Nanobody design against a Chloroflexota nucleotidyltransferase

Target sequence: MKKEKIAESNLSLVQKFKQRLSAITGDVQIILFGSTARGDATEGSDIDICIIVPNLDRNIRDIILEIAWELSFEGGRVIAPVIVERKEIETGLLRFSPFFQTVTKEGIRV

Starting nanobody (VHH): QVQLQESGGGLVQAGGSLRLSCAASGSISDLDSVGWYRQAPGKQRELVAHSPRGFPARYADSVKGRFTISRDNAKNTVYLQMNSLKPEDTAVYYCNAREFREFGPILRYWGQGTQVTVSS

In silico complex, binder last:
Amino acid sequence: MKKEKIAESNLSLVQKFKQRLSAITGDVQIILFGSTARGDATEGSDIDICIIVPNLDRNIRDIILEIAWELSFEGGRVIAPVIVERKEIETGLLRFSPFFQTVTKEGIRV
Amino acid sequence: QVQLQESGGGLVQAGGSLRLSCAASGSISDLDSVGWYRQAPGKQRELVAHSPRGFPARYADSVKGRFTISRDNAKNTVYLQMNSLKPEDTAVYYCNAREFREFGPILRYWGQGTQVTVSS
């Protein structure tokens, strides 16, 4: 499969993820990153997403994981979520993290 | 952090069975998902079985009903029971695990692989 088709398929799956999550909680941001965002994903690659929520608790985390695993089954690829609370990116130390700076620079906002 | 080592591969006749083992150097109860991938010659690596913590295991359509992933937390070992094997199951099989972190990238662990060859 050409890398462009893999990236389109992965983005479509993440858009479906966003639709399902938005039906449960609003005001979430999703950034597709990693090999999909760089354009070098293969069929065996994970789909890496960063999910920024206004308030993170155990219930919201479990809902996100459940959707990710369900859609991983449907898509035949593992959706690998990184879940962060908005304040940690906006005012907290994560705004200085090289990892989160890379997510912001390379990522595709969904 | 965690090292994975597969074993149990080999040559088997079509219709036969094999059980693959994946020994972990640390506790598998803390891993957020474990799974098995395979790569046949000239093909891309594909997901075969996935067992996320706290959720039902899932399987590729080509192996559903024939393969079963399981965990033994006391032995820190992941298994893939492969029944009714077909020549198209011939591949190198890789054990995989993921560990989510609150403030950083997901940690991913891979074994070195074990060869499974199914003769017709």
């Amino acid at each position: 499969m050409k890398k462009e088709k893999i990236a389109e398929s992965n983005l479509s799956l993440v858009q479906k993820f966003k639709q399902r999550l938005s039906a449960i909680t609003g005001d979430v941001q999703i950034i597709l990153f990693g090999s999909t965002a760089r354009g070098d994903a293969t069929e065996g690659s994970d789909i890496d997403i960063c999910i920024i929520v206004p308030n993170l608790d155990r219930n919201i985390r479990d809902i996100i994981l459940e959707i990710a695993w369900e859609l991983s089954f449907e898509g035949g690829r593992v959706i690998a979520p990184v879940i962060v609370e908005r304040k940690e990116i906006e005012t907290g130390l994560l705004r200085f993290s090289p990892f989160f700076q890379t997510v912001t620079k390379e990522g595709i906002r969904v | 952090q965690v090292q994975l080592q597969e074993s149990g591969g080999g040559l088997v006749q079509a219709g036969g069975s094999l059980r693959l083992s994946c020994a972990a150097s640390g506790s598998i109860s803390d891993l957020d998902s474990v799974g098995w991938y395979r790569q046949a010659p000239g093909k891309q690596r594909e997901l075969v079985a996935h067992s996320p913590r706290g959720f039902p295991a899932r399987y590729a359509d080509s192996v559903k009903g024939r393969f079963t992933i399981s965990r033994d937390n006391a032995k820190n070992t992941v298994y893939l029971q492969m029944n009714s094997l077909k020549p198209e199951d011939t591949a190198v099989y890789y054990c995989n695990a993921r560990e989510f972190r609150e403030f950083g990238p997901i940690l991913r662990y891979w074994g070195q692989g074990t060869q499974v060859t199914v003769s017709s």

The target is a nucleotidyltransferase from an unclassified Chloroflexota bacterium, and the sequence may be just one domain of it. Residues are numbered sequentially along each chain, without an antibody numbering scheme. All structures and binding effects here come from computation, not experiment.

The site on the target is largely hydrophobic, with helix residues L65, W69, F73, L94 and F99 around the stretch from V78 to V82. It also includes the acidic D46 and D48. The starting binder meets the helix carrying target W69 with CDR2 residues H50, P52, F55 and R58. Its CDR3 places F100, F103, P105 and I106 on nonpolar surface and points R98 and R108 at the acidic patch. Each trial makes one or more swaps in the working design, the best binder so far, and is compared with it.

Trial 1 makes F100Q+P105E and ranks far worse. Before the swaps, binder F100 rests on target L65, W69 and P81, and binder P105 on target F99. Afterwards the binder cannot be placed reliably. Polar side chains probably suit these greasy surfaces poorly, though the two effects cannot be separated.

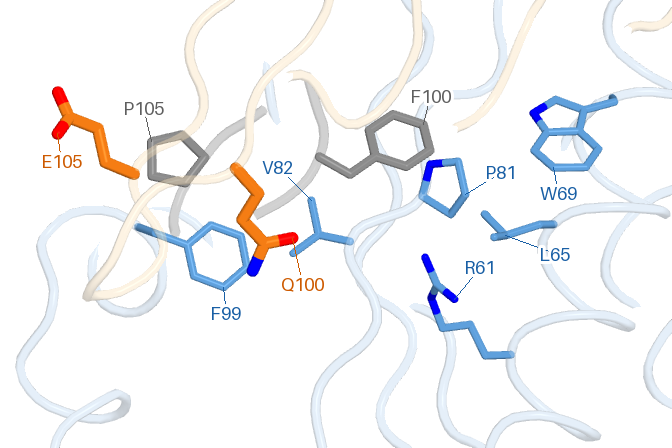
F100Q+P105E near target L65, W69, P81 and F99, with old side chains in gray, new ones in orange and target residues in blue. The close-ups each come from a single predicted structure, whose polar contacts are dashed; the discussion ignores those that don't recur across predictions.

Trial 2, F103V, ranks far worse. The binder's ring lies against target L94, and the valine variant has no dependable pose. Valine is also hydrophobic, but may be too short to reach.

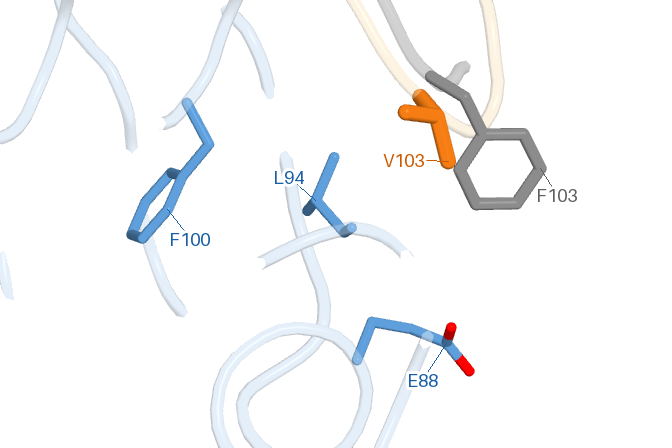
F103V beside target E88, L94 and F100.

With R98W, trial 3 ranks far worse. Binder R98 forms a salt bridge with target D46 and leans on target V78. Tryptophan brings bulk without the charge, which may be why no clear binding mode emerges.

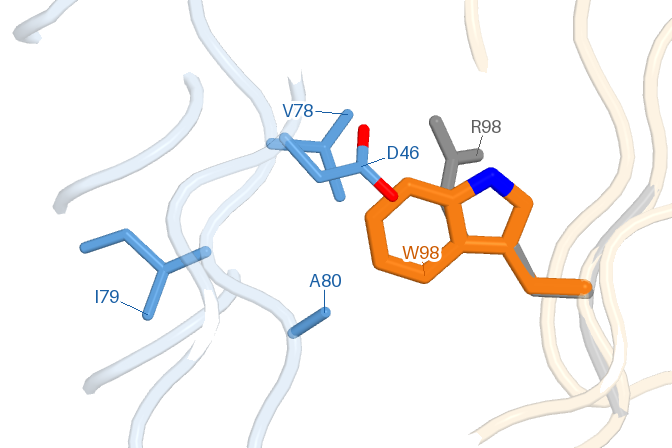
R98W laid onto the earlier pose, near target D46, V78 and A80.

Trial 4 tries R98K, which also ranks far worse and leaves the pose uncertain. Since lysine keeps the positive charge, charge alone seems insufficient. Pairing with target D46 probably depends on arginine's reach and its flat, hydrogen-bonding guanidinium group.

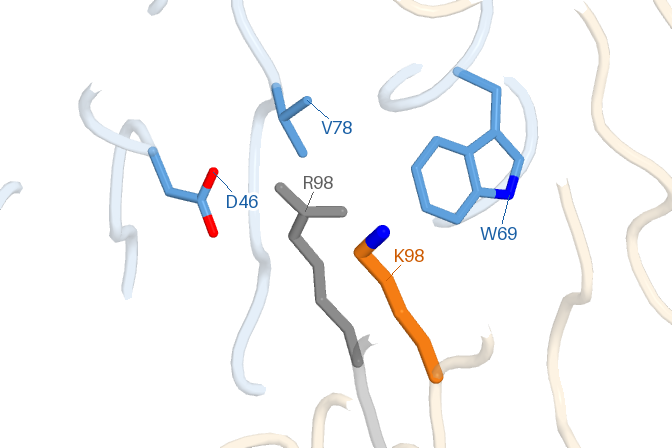
R98K with target D46, W69 and V78.

D32F, in trial 5, ranks far worse. Binder D32, in CDR1, has no consistent contact with the target, yet the variant cannot be positioned with confidence. The contacts do not explain this result.

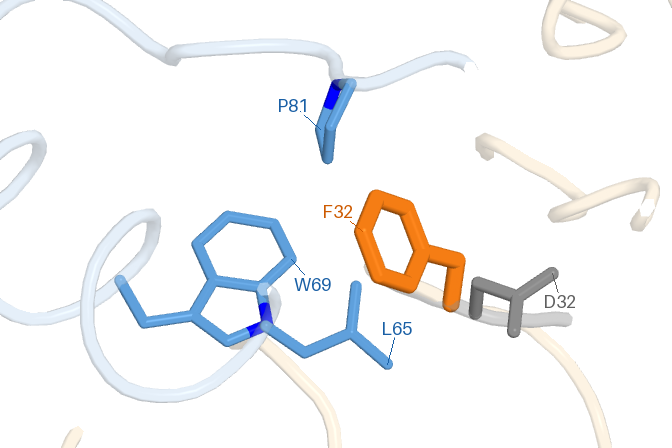
D32F near target L65, W69 and P81.

Trial 6 makes Y59F and ranks about the same. Either ring at this CDR2 position only grazes target F73, so the hydroxyl appears to matter little. The working design keeps Y59.

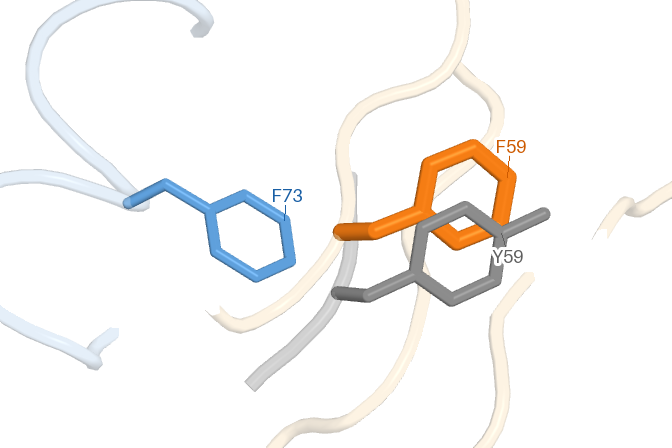
Y59F beside target F73.

In trial 7, P105H ranks far worse. The binder's proline sits on target F99, and with histidine the predicted complex is unreliable. Proline offers a compact nonpolar surface and restricts the backbone, and CDR3 may need both.

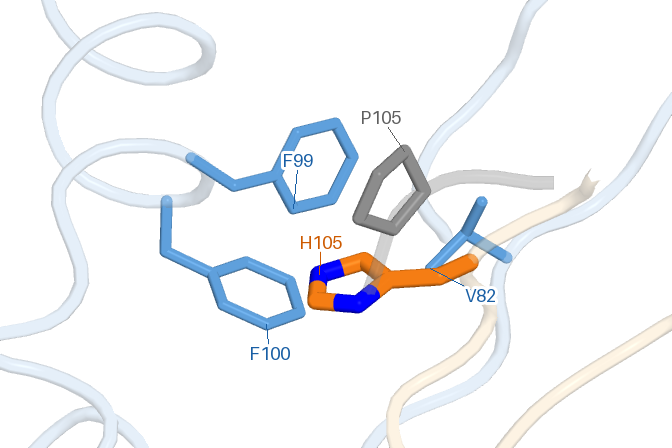
P105H laid onto the earlier pose, near target V82, F99 and F100.

Trial 8 combines F103W+G104N and ranks far worse. Binder F103 contacts target L94, while binder G104 skims target V82, F99 and F100. The variant finds no convincing pose. The larger ring could crowd the site, or the loop could need glycine's flexibility.

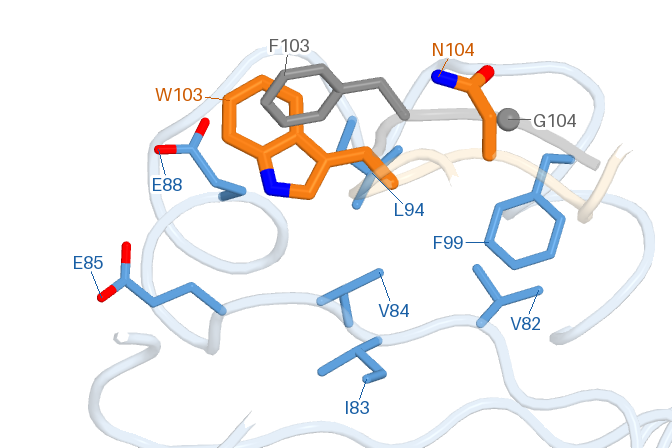
F103W+G104N among target V82, E88, L94 and F99.

Y59P+R108G ranks far worse in trial 9, with no trustworthy placement. Glycine removes the binder's salt bridges from position 108 to target D46 and D48. Proline replaces a residue that only brushes target F73, but it could distort the binder's backbone, so either swap may be responsible.

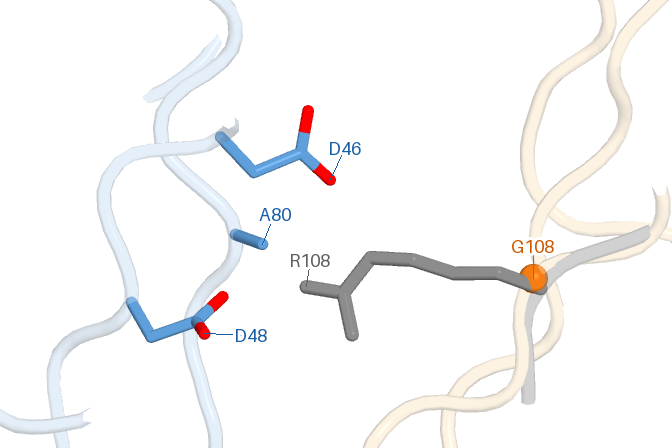
R108G laid onto the earlier pose, with target D46, D48 and A80.

Trial 10, R58L, ranks worse. Binder R58 lies against target E70 and F73, whereas leucine meets target F73 and G76, and the pose shifts. Binder Y37 gains a hydrogen bond to target D46, binder I106 reaches target P81, and binder Q44 moves from target E43 to T42. Meanwhile binder F55 leaves target L65, and binder R108 loses its packing against target D46. The new contacts apparently do not make up for the old.

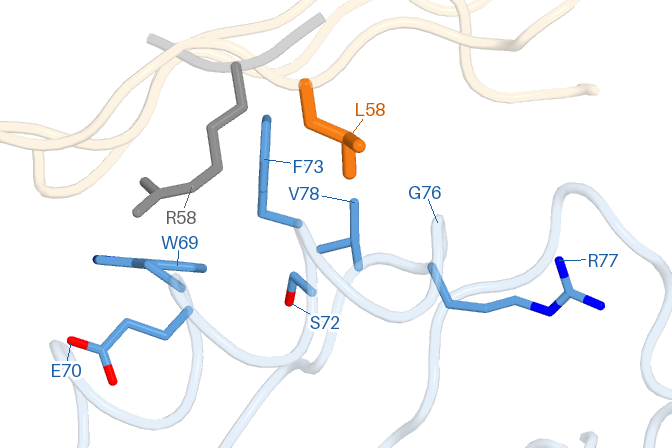
R58L near target E70, F73 and G76.

Trial 11, R58W, ranks far better and becomes the working design. Tryptophan also trades target E70 for G76 while staying on target F73. As with leucine, binder Q44 moves to target T42, and binder F55 and R108 lose the same packing. Because leucine has the same partners yet ranks worse, the gain probably comes from how the broad indole covers the target's F73 ring and the backbone around G76.

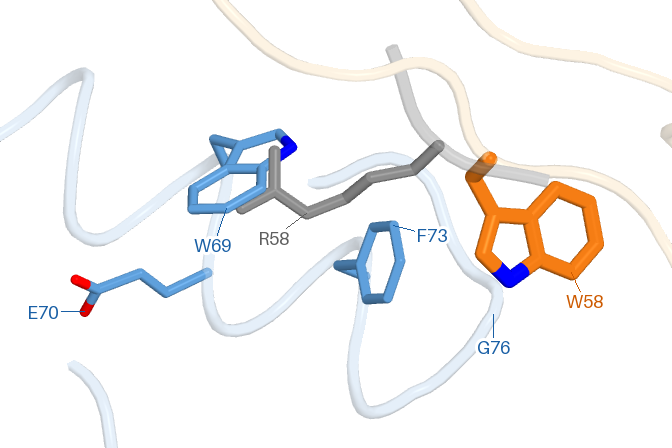
R58W near target W69, E70, F73 and G76.

Trial 12 adds F103Y+R108S and ranks far worse. One swap puts a hydroxyl on the ring that meets target L94, and the other removes the arginine paired with target D46 and D48. No reliable pose remains. The lost charge is a plausible cause, as in trial 9, but neither trial isolates it.

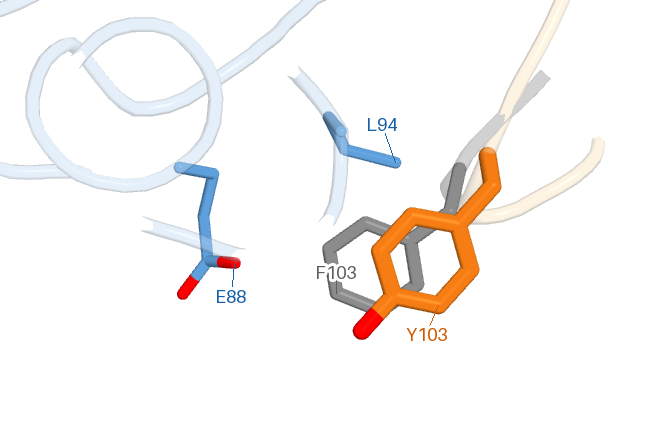
F103Y laid onto the earlier pose, beside target E88 and L94.

With W58K, trial 13 ranks far worse. The indole on target F73 and G76 is gone, and the binder's placement becomes doubtful. A thin, charged chain is presumably a poor substitute for a wide aromatic face.

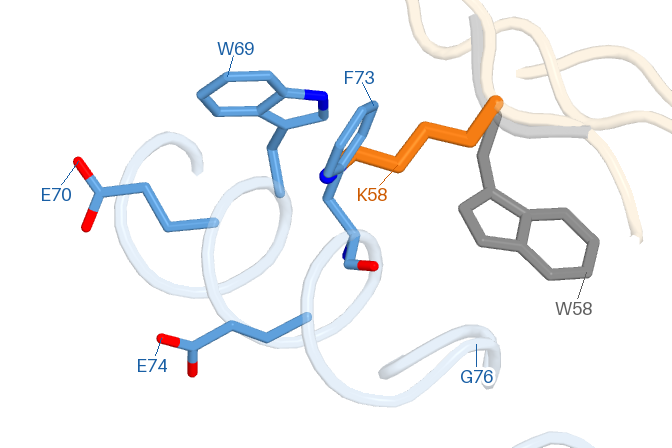
W58K laid onto the earlier pose, near target E70, F73 and G76.

In trial 14, F100D+F103W ranks far worse. Binder F100 touches target L65 in the working design, but aspartate finds no lasting partner. Tryptophan at 103 still meets target L94, while binder R98 loses both its salt bridge to target D46 and its contact with target V78. An acid facing nonpolar surface is the likelier culprit, though the tryptophan may contribute.

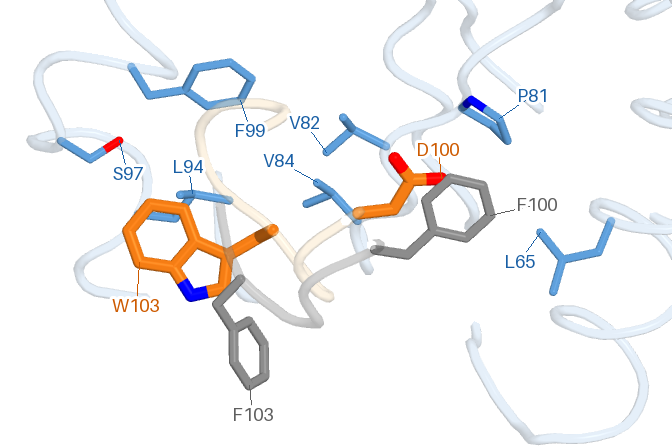
F100D+F103W with target L65, P81, L94 and F99.

Trial 15 makes F55R and ranks worse. The binder's phenylalanine contacts target E66 and W69, and arginine keeps only W69. Binder F103 also comes away from target L94. No salt bridge forms with the nearby target glutamate, so the swap seems to give up ring packing for little return.

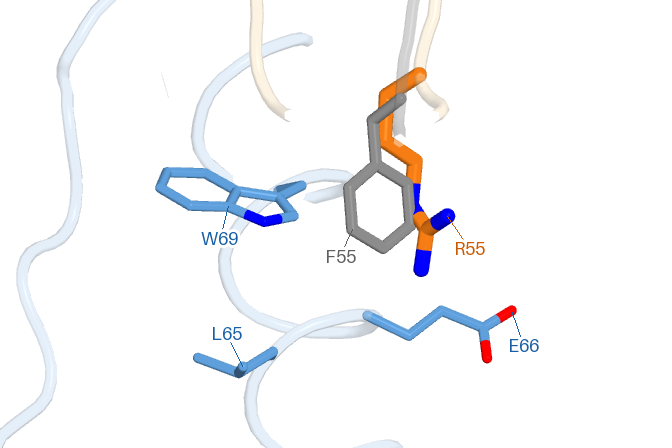
F55R beside target L65, E66 and W69.

F100W, in trial 16, ranks far worse. Enlarging the ring that rests on target L65 leaves the binder without a credible pose. Aromatic character alone is apparently not enough, and the space may be too tight for an indole.

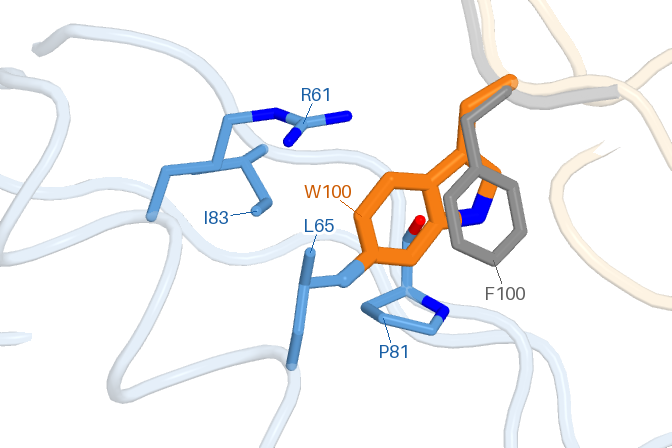
F100W near target R61, L65, P81 and I83.

Trial 17 pairs R98H+F100S and ranks far worse. The swaps remove the arginine that engages target D46 and V78 and the ring on target L65, and the complex is no longer predicted with confidence. This fits the single swaps at both positions, though each one's share is unknown.

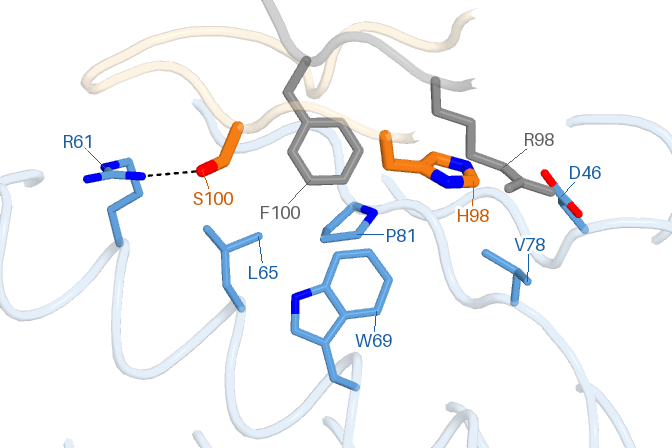
R98H+F100S with target D46, L65, W69 and V78.

Trial 18, E102R+I106V, ranks better, and both swaps are kept. Binder E102 only brushes target I83, while arginine lightly touches target L56, I83, V84 and E88. Valine at 106 stays on target A80 but gives up target V82, and binder F100 gains contact with target A80. A positive charge near target E88 may help, or the smaller valine may let CDR3 settle closer. Neither swap can be credited alone.

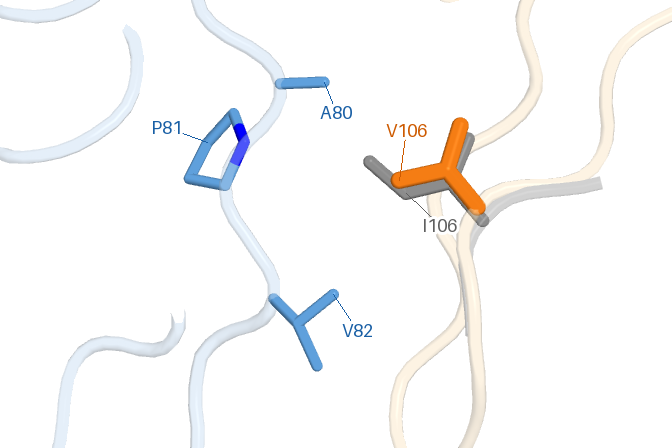
I106V beside target A80, P81 and V82.

The best design overall carries R58W+E102R+I106V. It ranks far better than the start, and its predicted interface is confident.

Final sequence: QVQLQESGGGLVQAGGSLRLSCAASGSISDLDSVGWYRQAPGKQRELVAHSPRGFPAWYADSVKGRFTISRDNAKNTVYLQMNSLKPEDTAVYYCNAREFRRFGPVLRYWGQGTQVTVSS

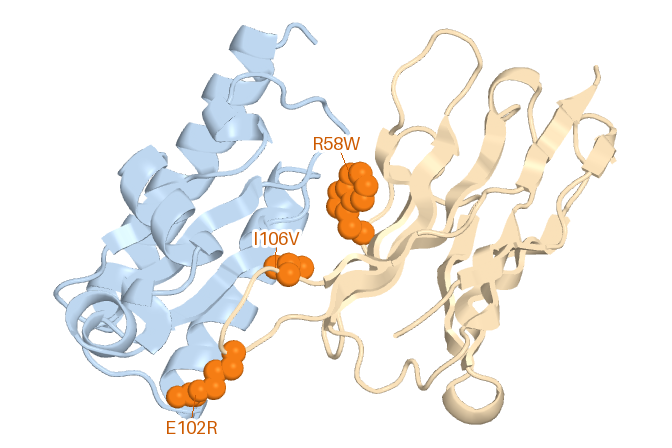
The whole final complex, with the target in pale blue, the binder in pale orange and the side chains changed from the start as orange spheres.

Against this target, the predictions favor aromatic cover from CDR2. Binder position 58 does best with tryptophan, which in the final model lies on target F73 and G76 and hydrogen-bonds to the backbone of that F73. Arginine, leucine and lysine all rank worse there. Binder position 55 prefers phenylalanine to arginine, and joins binder H50 and P52 around target W69.

In CDR3, the predictions favor closely sized nonpolar side chains: phenylalanine at 100 against target L65, W69, A80 and P81, phenylalanine at 103 against target E88 and L94, and proline at 105 against target F99. Arginine at 102 and valine at 106 are favored as a pair. The target's acidic patch calls for arginine at binder position 98, where even lysine falls short, and probably at 108, although that position is only tested alongside other swaps. The changes to avoid are polar replacements for the nonpolar CDR3 contacts, a larger ring at 100, a short side chain at 103, phenylalanine at 32 and the loss of either salt-bridging arginine.